Designing a nanobody against a cupin domain protein

How can a binder cover exposed nonpolar side chains while also satisfying the acidic groups and backbone atoms beside them? That is the problem posed by this site on an (S)-ureidoglycine aminohydrolase cupin domain-containing protein from Roseobacteraceae.

Target sequence, possibly one domain of the protein: MTAAAGQGAFCPQTDIPNPETPMSLLVPLDPSPDFAPKEATAAPERLLEGAPSFKTWELDTALAEAAKWGKIRTGIWEATAGKTISIKGETFEFCHILSGRCEISEDGGETHVFGAGDSFVMKPGFTGSRNTLETVKKIFVIAS

Starting nanobody (VHH): EVQLVESGGGLVQAGGSLRLSCVASGIDLGKYIMAWYRQPPGNERDWVATIFKESGYYADSVKGRFTVSRDNAKNTLYLQMNSLEPEDTATYYCWDFKHRIWGQGTLVTVSS

The predicted pose of the binder on its target:
């Protein structure tokens, strides 16, 4: 988290509010996080092709637990090549692809291809598949 | 209003075969990802098989012995179970990933 300095050259730490919560309500997203991700592989019941691995960097776990409207998760996600069932249940998800290439197919619907610079939303109730063609890194926002 | 009704369970000797059926109402079963799960006595539900479009995917414990299929004209999901073993004893459920509903289950008992 980068603090903005609008005051003079010295800003004493004694003026900072209670450390139990972050000072800043503006949280920059670093697309190359310097902390360890949560790692996972596809659940057997959702694995269709390949052996994809997943890495998840949660940007702000305090917000995810304390949001007034439910849980809001933000962060960075990576997936290696492979195809899995994608199920959103009651979850809303916004995605912005930073790098890589994937196909998203909705059951009974069309297939869309997404690459770097593309964004999309998966609404509650979405079921289908994700076929990662080239390792994908994305920004996600998940509300549940 | 969406309902899944399993049938075809019963008592069978080890080495035998059964075919389970799951009849769907209120949905077009052919449009959705469907699965079979089973719950052995005193245990949690375990994944058995998934059908995605026309392809079947299986848990290692049943691969080669079980086949999942569906008949879209009858709106019915099937599980063909061959070479049954006592550890296959369980209540079998069909599952609809989209609507997140279970059927009532059908009991399969495999005796030695």
């Amino acid at each position: 988290m980068t603090a903005a300095a609008g005051q003079g050259a010295f800003c004493p730490q004694t003026d900072i509010p209670n450390p139990e919560t972050p000072m800043s309500l503006l949280v920059p997203l670093d697309p190359s996080p310097d902390f360890a991700p949560k790692e996972a592989t596809a659940a057997p019941e959702r694995l269709l092709e390949g052996a994809p691995s997943f890495k998840t960097w949660e940007l702000d776990t305090a917000l995810a637990e304390a949001a007034k409207w439910g849980k809001i998760r933000t962060g960075i996600w990576e997936a290696t090549a492979g195809k899995t069932i994608s199920i959103k249940g009651e979850t809303f998800e916004f995605c912005h692809i930073l790098s890589g290439r994937c196909e998203i197919s909705e059951d009974g619907g069309e297939t869309h291809v997404f690459g770097a610079g593309d964004s999309f939303v998966m609404k509650p109730g979405f079921t289908g598949s994700r076929n990662t063609l080239e390792t994908v890194k994305k920004i996600f926002v998940i509300a549940s | 209003e969406v309902q899944l009704v399993e049938s075809g369970g019963g008592l069978v000797q080890a080495g035998g075969s059964l075919r389970l059926s799951c009849v769907a109402s209120g949905i077009d079963l052919g449009k959705y990802i469907m699965a079979w799960y089973r719950q052995p006595p005193g245990n949690e539900r375990d994944w058995v098989a998934t059908i995605f479009k026309e392809s079947g995917y299986y848990a290692d414990s049943v691969k080669g012995r079980f086949t999942v299929s569906r008949d879209n004209a009858k709106n019915t999901l099937y599980l063909q179970m061959n070479s049954l073993e006592p550890e296959d004893t369980a209540t079998y459920y069909c599952w609809d990933f989209k609507h997140r509903i279970w059927g009532q289950g059908t009991l399969v008992t495999v005796s030695s």

All structures and binding outcomes here are computed predictions, not measured results. Numbering runs sequentially along each chain and follows no antibody scheme. Each round changes the binder in its complementarity-determining regions (CDRs) and is compared with the reference, the best design so far.

1. Q: What follows from changing tyrosine 32 to threonine in CDR1 and phenylalanine 97 to aspartate in CDR3?
A: The pair is expected to reduce affinity, so the starting design remains the reference. There, binder Phe97 rests against target Ile87, while binder Tyr32 only grazes target Asp107. The variant cannot be placed reliably. A carboxylate is a poor partner for isoleucine, but this round cannot separate the two changes.

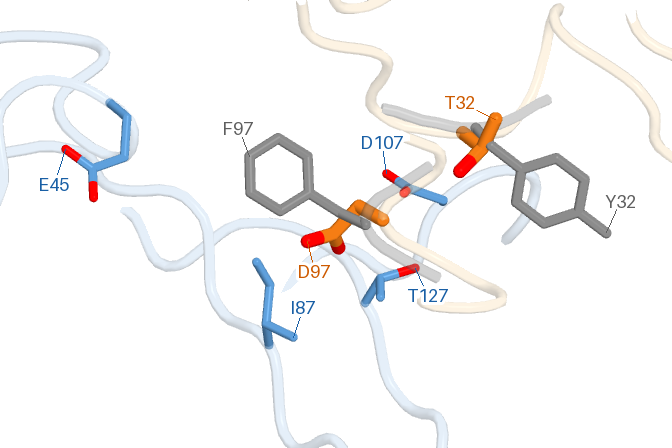
Tyrosine 32 to threonine and phenylalanine 97 to aspartate, overlaid on the reference pose, with old side chains gray, new ones orange, and target Glu45, Ile87, Asp107 and Thr127 blue. These views use one predicted model apiece and draw its polar contacts as dashes; only those that persist from model to model count as bonds in the text.

2. Q: How does phenylalanine 97 to leucine fare?
A: It is expected to reduce affinity and is not kept. Leucine preserves the nonpolar character that suits target Ile87, yet no dependable binding arrangement emerges. The size or flat face of the ring may therefore matter as well as its hydrophobicity.

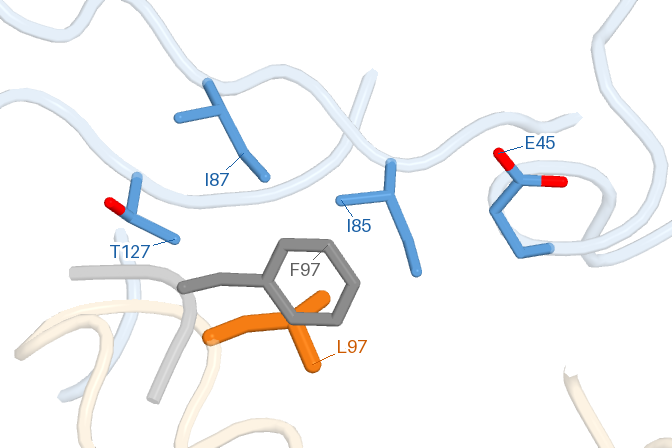
Phenylalanine 97 to leucine, with target Glu45, Ile85, Ile87 and Thr127.

3. Q: What does lysine 98 to threonine do in CDR3?
A: Reduced affinity is expected, and lysine stays. In the reference it lies against target Gly125 and Thr127 and hydrogen-bonds to that glycine's backbone. The variant's position is uncertain, but threonine is probably too short to reach the same partners.

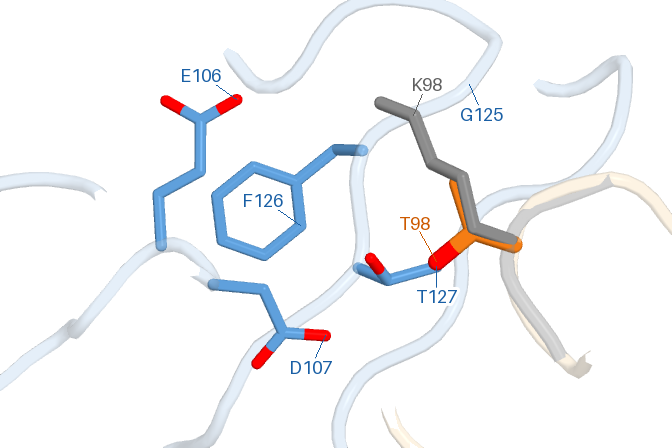
Lysine 98 to threonine, overlaid on the reference pose, with target Asp107, Gly125 and Thr127.

4. Q: What is the effect of tyrosine 57 to asparagine in CDR2?
A: This change is expected to enhance affinity, and the variant becomes the reference. The tyrosine leans on target Leu48, whereas the smaller, polar asparagine hydrogen-bonds to the backbone of target Pro44. Elsewhere, binder Thr50 gains a hydrogen bond to the backbone of target Glu45, and binder Tyr32 settles against target Asp107 and Gly108. Binder Lys98 loses its hold on target Gly125 and Thr127, a cost that the gains appear to outweigh.

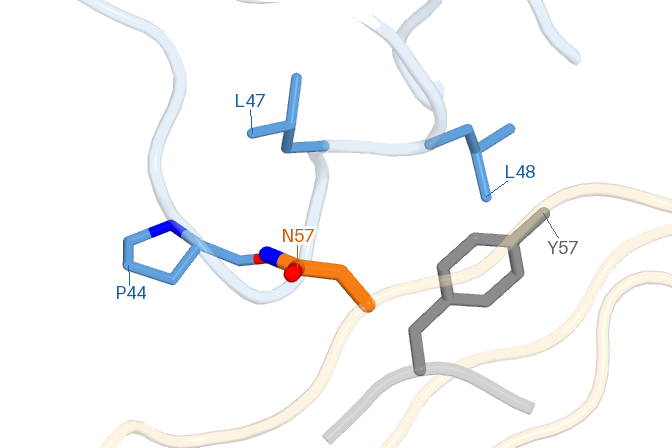
Tyrosine 57 to asparagine, with target Pro44, Leu47 and Leu48.

5. Q: What comes of serine 55 to threonine together with asparagine 57 to lysine, both in CDR2?
A: They are expected to reduce affinity sharply, and neither is kept. In the reference, binder Ser55 nestles against target Leu48 and Glu49 and hydrogen-bonds to the glutamate, while binder Asn57 bonds to the backbone of target Pro44. The variant has no trustworthy placement. Either the added methyl group or the long lysine could upset these bonds.

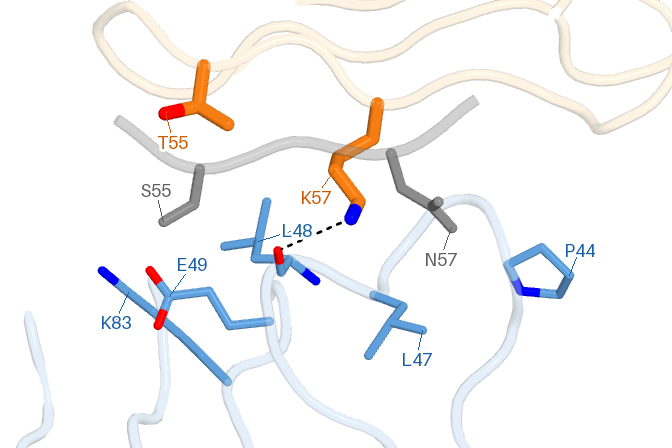
Serine 55 to threonine and asparagine 57 to lysine, with target Pro44, Leu48, Glu49 and Lys83.

6. Q: What about asparagine 57 to tryptophan?
A: A large reduction in affinity is expected, so asparagine stays. Its hydrogen bond to the backbone of target Pro44 has no clear replacement, since the new complex is poorly defined. Both tyrosine and tryptophan are predicted to do worse than asparagine, suggesting that a compact amide suits this spot better than an aromatic ring.

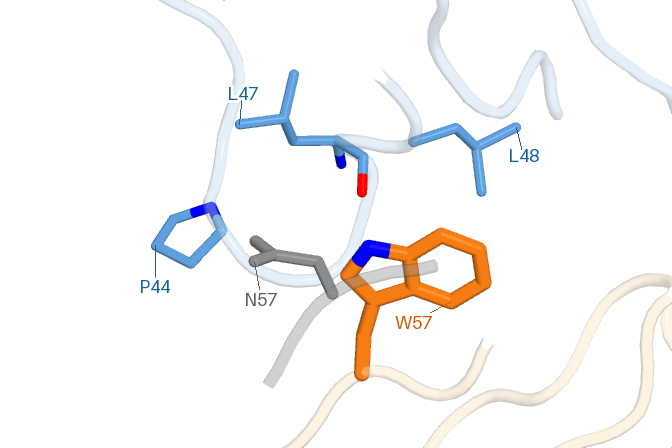
Asparagine 57 to tryptophan, with target Pro44, Leu47 and Leu48.

7. Q: How does the design respond to serine 55 to tyrosine?
A: The change is expected to reduce affinity greatly and is dropped. Serine fits against target Leu48 and hydrogen-bonds to target Glu49, while the tyrosine variant finds no convincing fit. Both residues carry a hydroxyl, but tyrosine holds it much farther out, on a ring that may have no room here.

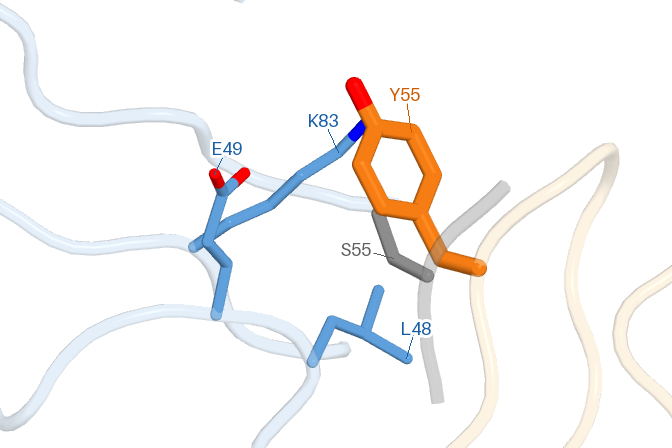
Serine 55 to tyrosine, with target Leu48, Glu49 and Lys83.

8. Q: What happens with tyrosine 32 to phenylalanine plus asparagine 57 to threonine?
A: Affinity is expected to be much reduced, and the reference stands. One change removes a hydroxyl from the ring lying on target Asp107 and Gly108, and the other shortens the residue bonded to the backbone of target Pro44. With no reliable structure and two changes at once, the loss cannot be assigned to either.

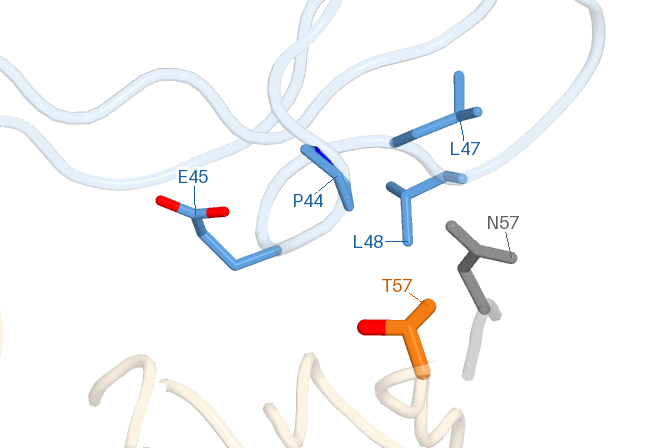
Asparagine 57 to threonine, with target Pro44, Glu45, Leu47 and Leu48.

9. Q: What follows from glutamate 54 to glycine and glycine 56 to tryptophan in CDR2?
A: Together they are expected to enhance affinity, and both enter the reference. Binder Glu54 has no steady contact, and its replacement only brushes target Glu49. Binder Gly56 shares a backbone hydrogen bond with target Leu48, which the tryptophan scarcely touches. The gains lie elsewhere: binder Asn57 adds a hydrogen bond to the backbone of target Leu47, and binder Lys98 regains its bond to target Gly125 and its contact with target Thr127. Binder Thr50 loses its bond to target Glu45. The pair may reseat the loop, though neither change can take sole credit.

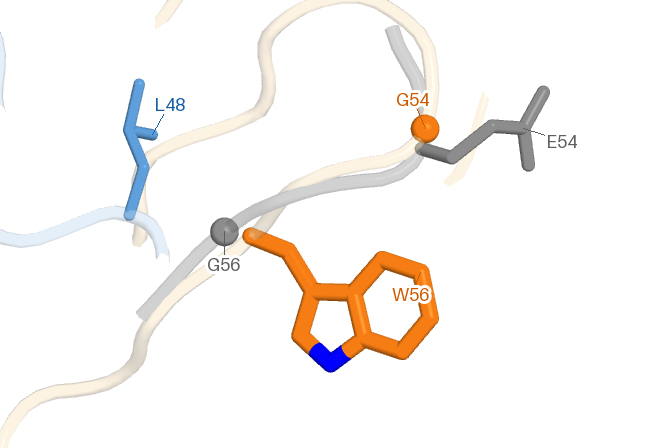
Glutamate 54 to glycine and glycine 56 to tryptophan, with target Leu48.

10. Q: How do serine 55 to histidine and asparagine 57 to aspartate fare together?
A: They are expected to reduce affinity substantially and are discarded. Binder Ser55 now hydrogen-bonds to target Glu49 and Lys83, and binder Asn57 to the backbones of target Pro44 and Leu47. How the variant would sit is unclear. Histidine may crowd the serine's place, and aspartate lacks the amide that can donate hydrogen bonds to backbone carbonyls, so either could be responsible.

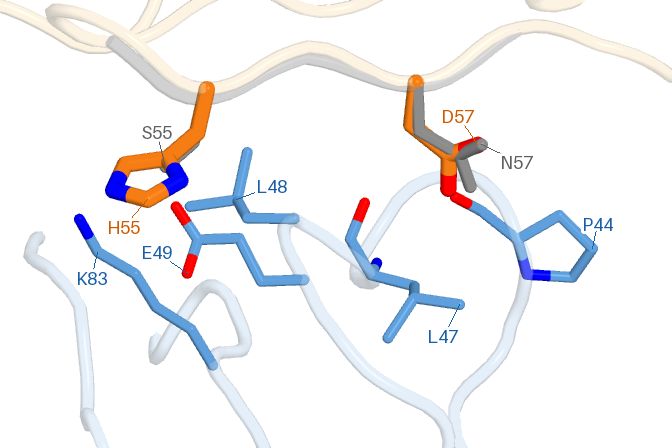
Serine 55 to histidine and asparagine 57 to aspartate, overlaid on the reference pose, with target Pro44, Leu47, Glu49 and Lys83.

11. Q: What does threonine 50 to tryptophan do in CDR2?
A: Strongly reduced affinity is expected, so threonine is retained. It sits against target Leu48, and the variant yields no credible complex. Although an indole can pair well with leucine, it is probably too large for this space.

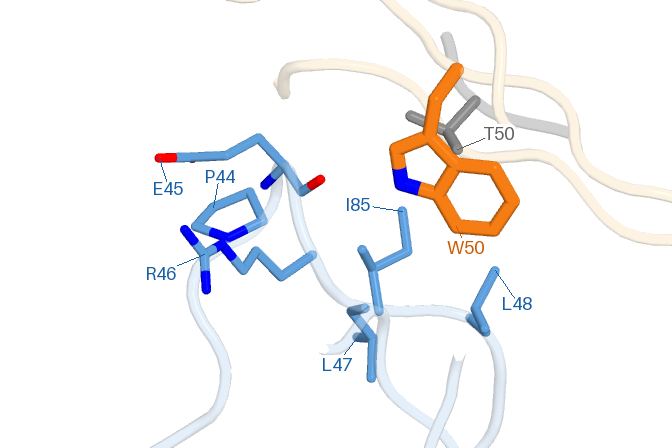
Threonine 50 to tryptophan, with target Pro44, Glu45, Leu48 and Ile85.

12. Q: What is the effect of tyrosine 32 to aspartate?
A: It is expected to reduce affinity, leaving the reference as it is. A ring resting on target Asp107 and Gly108 gives way to a negative charge close to that of target Asp107. Binder Lys98 also loses its bond to target Gly125 and its contact with target Thr127. Repulsion between the carboxylates is a likely cause.

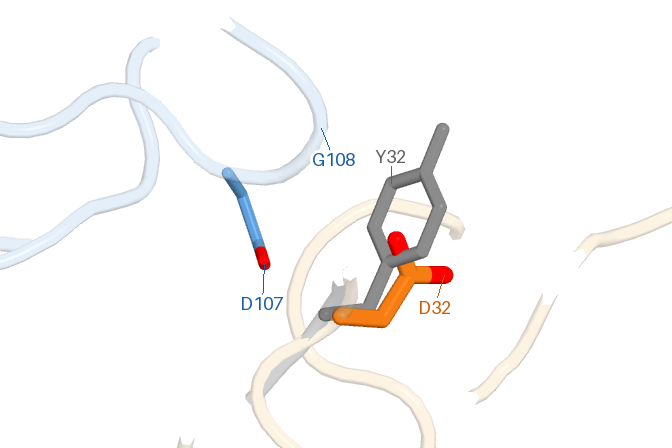
Tyrosine 32 to aspartate, with target Asp107 and Gly108.

13. Q: What comes of tyrosine 32 to lysine in CDR1 with phenylalanine 52 to isoleucine in CDR2?
A: The combination is expected to reduce affinity severely and is set aside. Lysine might in principle attract target Asp107, but no well-defined structure supports that pairing. The variant also gives up the binder's Phe52 ring, which covers target Leu48 and Ser129. That loss may matter, though it is not tested alone.

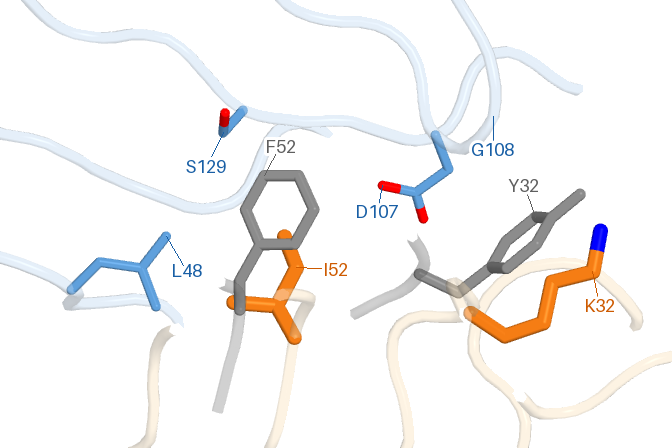
Tyrosine 32 to lysine and phenylalanine 52 to isoleucine, with target Leu48, Asp107, Gly108 and Ser129.

14. Q: What about glycine 54 to valine?
A: This is expected to reduce affinity, and glycine stays. Glycine makes only glancing contact with target Glu49, and valine has no steady partner, so the contacts do little to explain the result. Perhaps the loop benefits from glycine's backbone freedom.

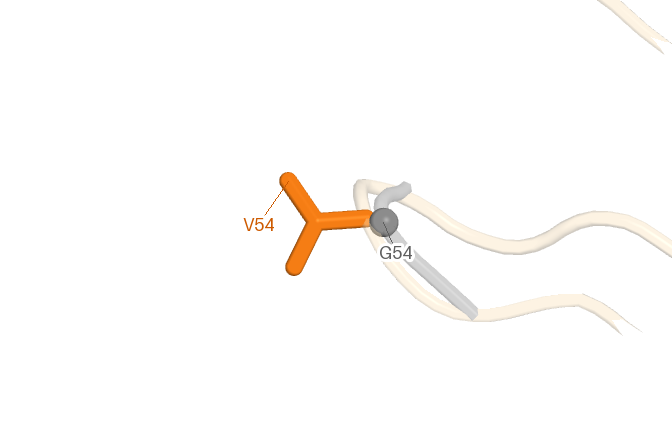
Glycine 54 to valine, with no target residue near enough to be drawn.

15. Q: How does tyrosine 32 to alanine fare?
A: Enhanced affinity is expected, and this variant becomes the reference. Tyrosine lies on target Asp107 and Gly108, whereas alanine hardly reaches the aspartate. Other binder residues gain contacts: Lys31 with target Gly108, Ile33 with target Thr127, and Phe52 with target Asp107. Binder Asn57 and Lys98 lose their hydrogen bonds to target Pro44 and Gly125, respectively. A small, uncharged side chain may let its neighbors approach without the repulsion that aspartate brings.

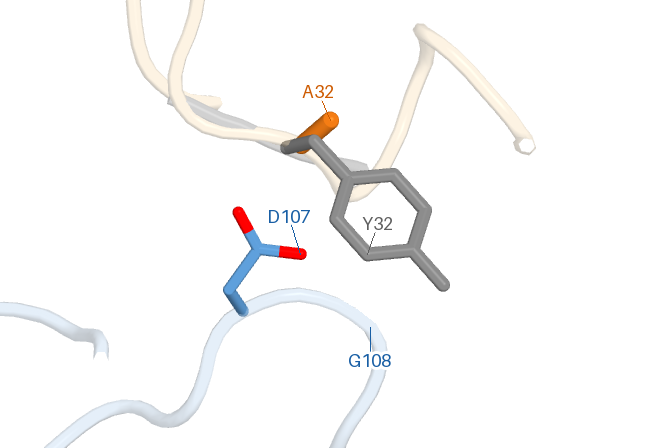
Tyrosine 32 to alanine, with target Asp107 and Gly108.

16. Q: What happens with threonine 50 to arginine?
A: It is expected to reduce affinity steeply and is not adopted. Threonine contacts target Leu48, while the arginine variant has no settled position, despite the acidic residues in this region of the target. Taken with the tryptophan result, this points to a limit on size.

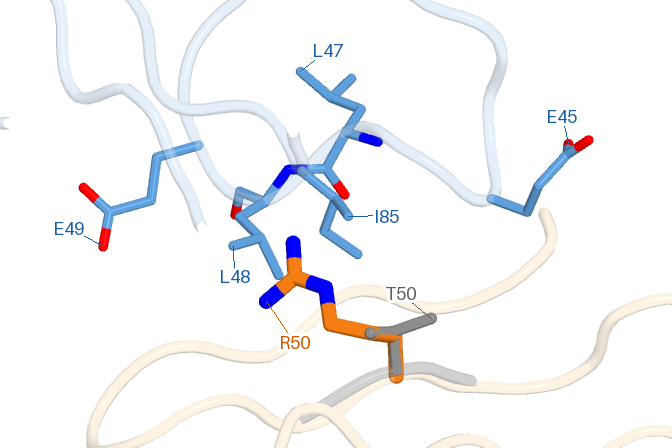
Threonine 50 to arginine, overlaid on the reference pose, with target Glu45, Leu48, Glu49 and Ile85.

17. Q: What does isoleucine 33 to phenylalanine do in CDR1?
A: Greatly reduced affinity is expected, and isoleucine remains. It fits among target Ile85, Asp107, Thr127 and Gly128, and its backbone hydrogen-bonds to the aspartate. The variant's contacts cannot be established, but a larger, rigid ring plausibly disrupts this close fit.

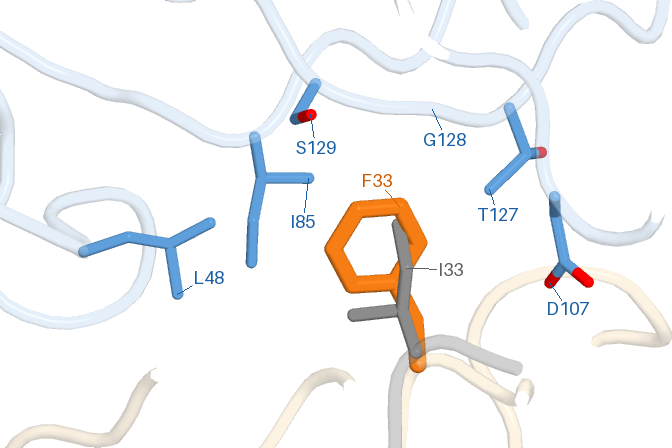
Isoleucine 33 to phenylalanine, with target Ile85, Asp107, Thr127 and Gly128.

The best design overall comes from round 15. It carries tyrosine 32 to alanine, glutamate 54 to glycine, glycine 56 to tryptophan and tyrosine 57 to asparagine. Together these are expected to enhance affinity greatly over the start, and the interface is predicted with confidence.

Final sequence: EVQLVESGGGLVQAGGSLRLSCVASGIDLGKAIMAWYRQPPGNERDWVATIFKGSWNYADSVKGRFTVSRDNAKNTLYLQMNSLEPEDTATYYCWDFKHRIWGQGTLVTVSS

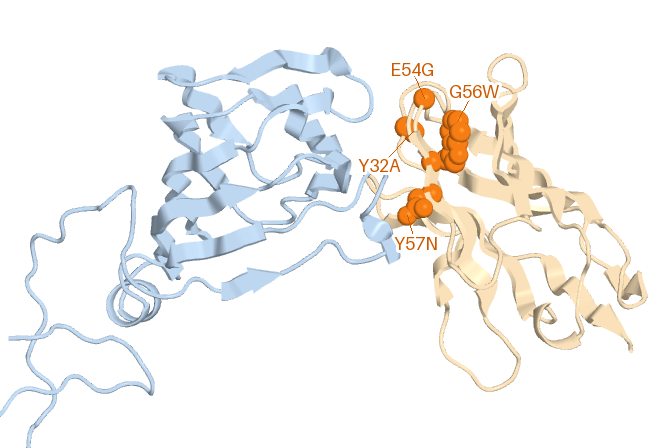
The whole final complex, with the target pale blue, the binder pale orange and side chains that differ from the start as orange spheres.

What does this target want from a binder? The predictions favor closely fitted nonpolar contacts: isoleucine at binder position 33 against target Ile85, phenylalanine at 97 against target Ile85 and Ile87, and a compact threonine at 50 against target Leu48. Binder Phe52 spans target Leu48, Ser105, Asp107, Gly128 and Ser129, and the long binder Lys98 lies along target Asp107 and Thr127. The binder's framework Trp47, never varied, covers target Pro44 and Glu45.

For hydrogen bonding, the predictions favor short polar side chains in CDR2: serine at 55 for target Glu49 and Lys83, and asparagine at 57 for the backbone of target Leu47. Binder Lys31 and Lys53, also never varied, bond to the backbones of target Gly108 and Gly109. Alanine at binder position 32, and glycine at 54 paired with tryptophan at 56, seem to help indirectly. In the binder, the predictions argue against bulky replacements at 33, 50, 55 and 57, a negative charge at 32, valine at 54, and giving up the ring at 97 or the reach of lysine at 98.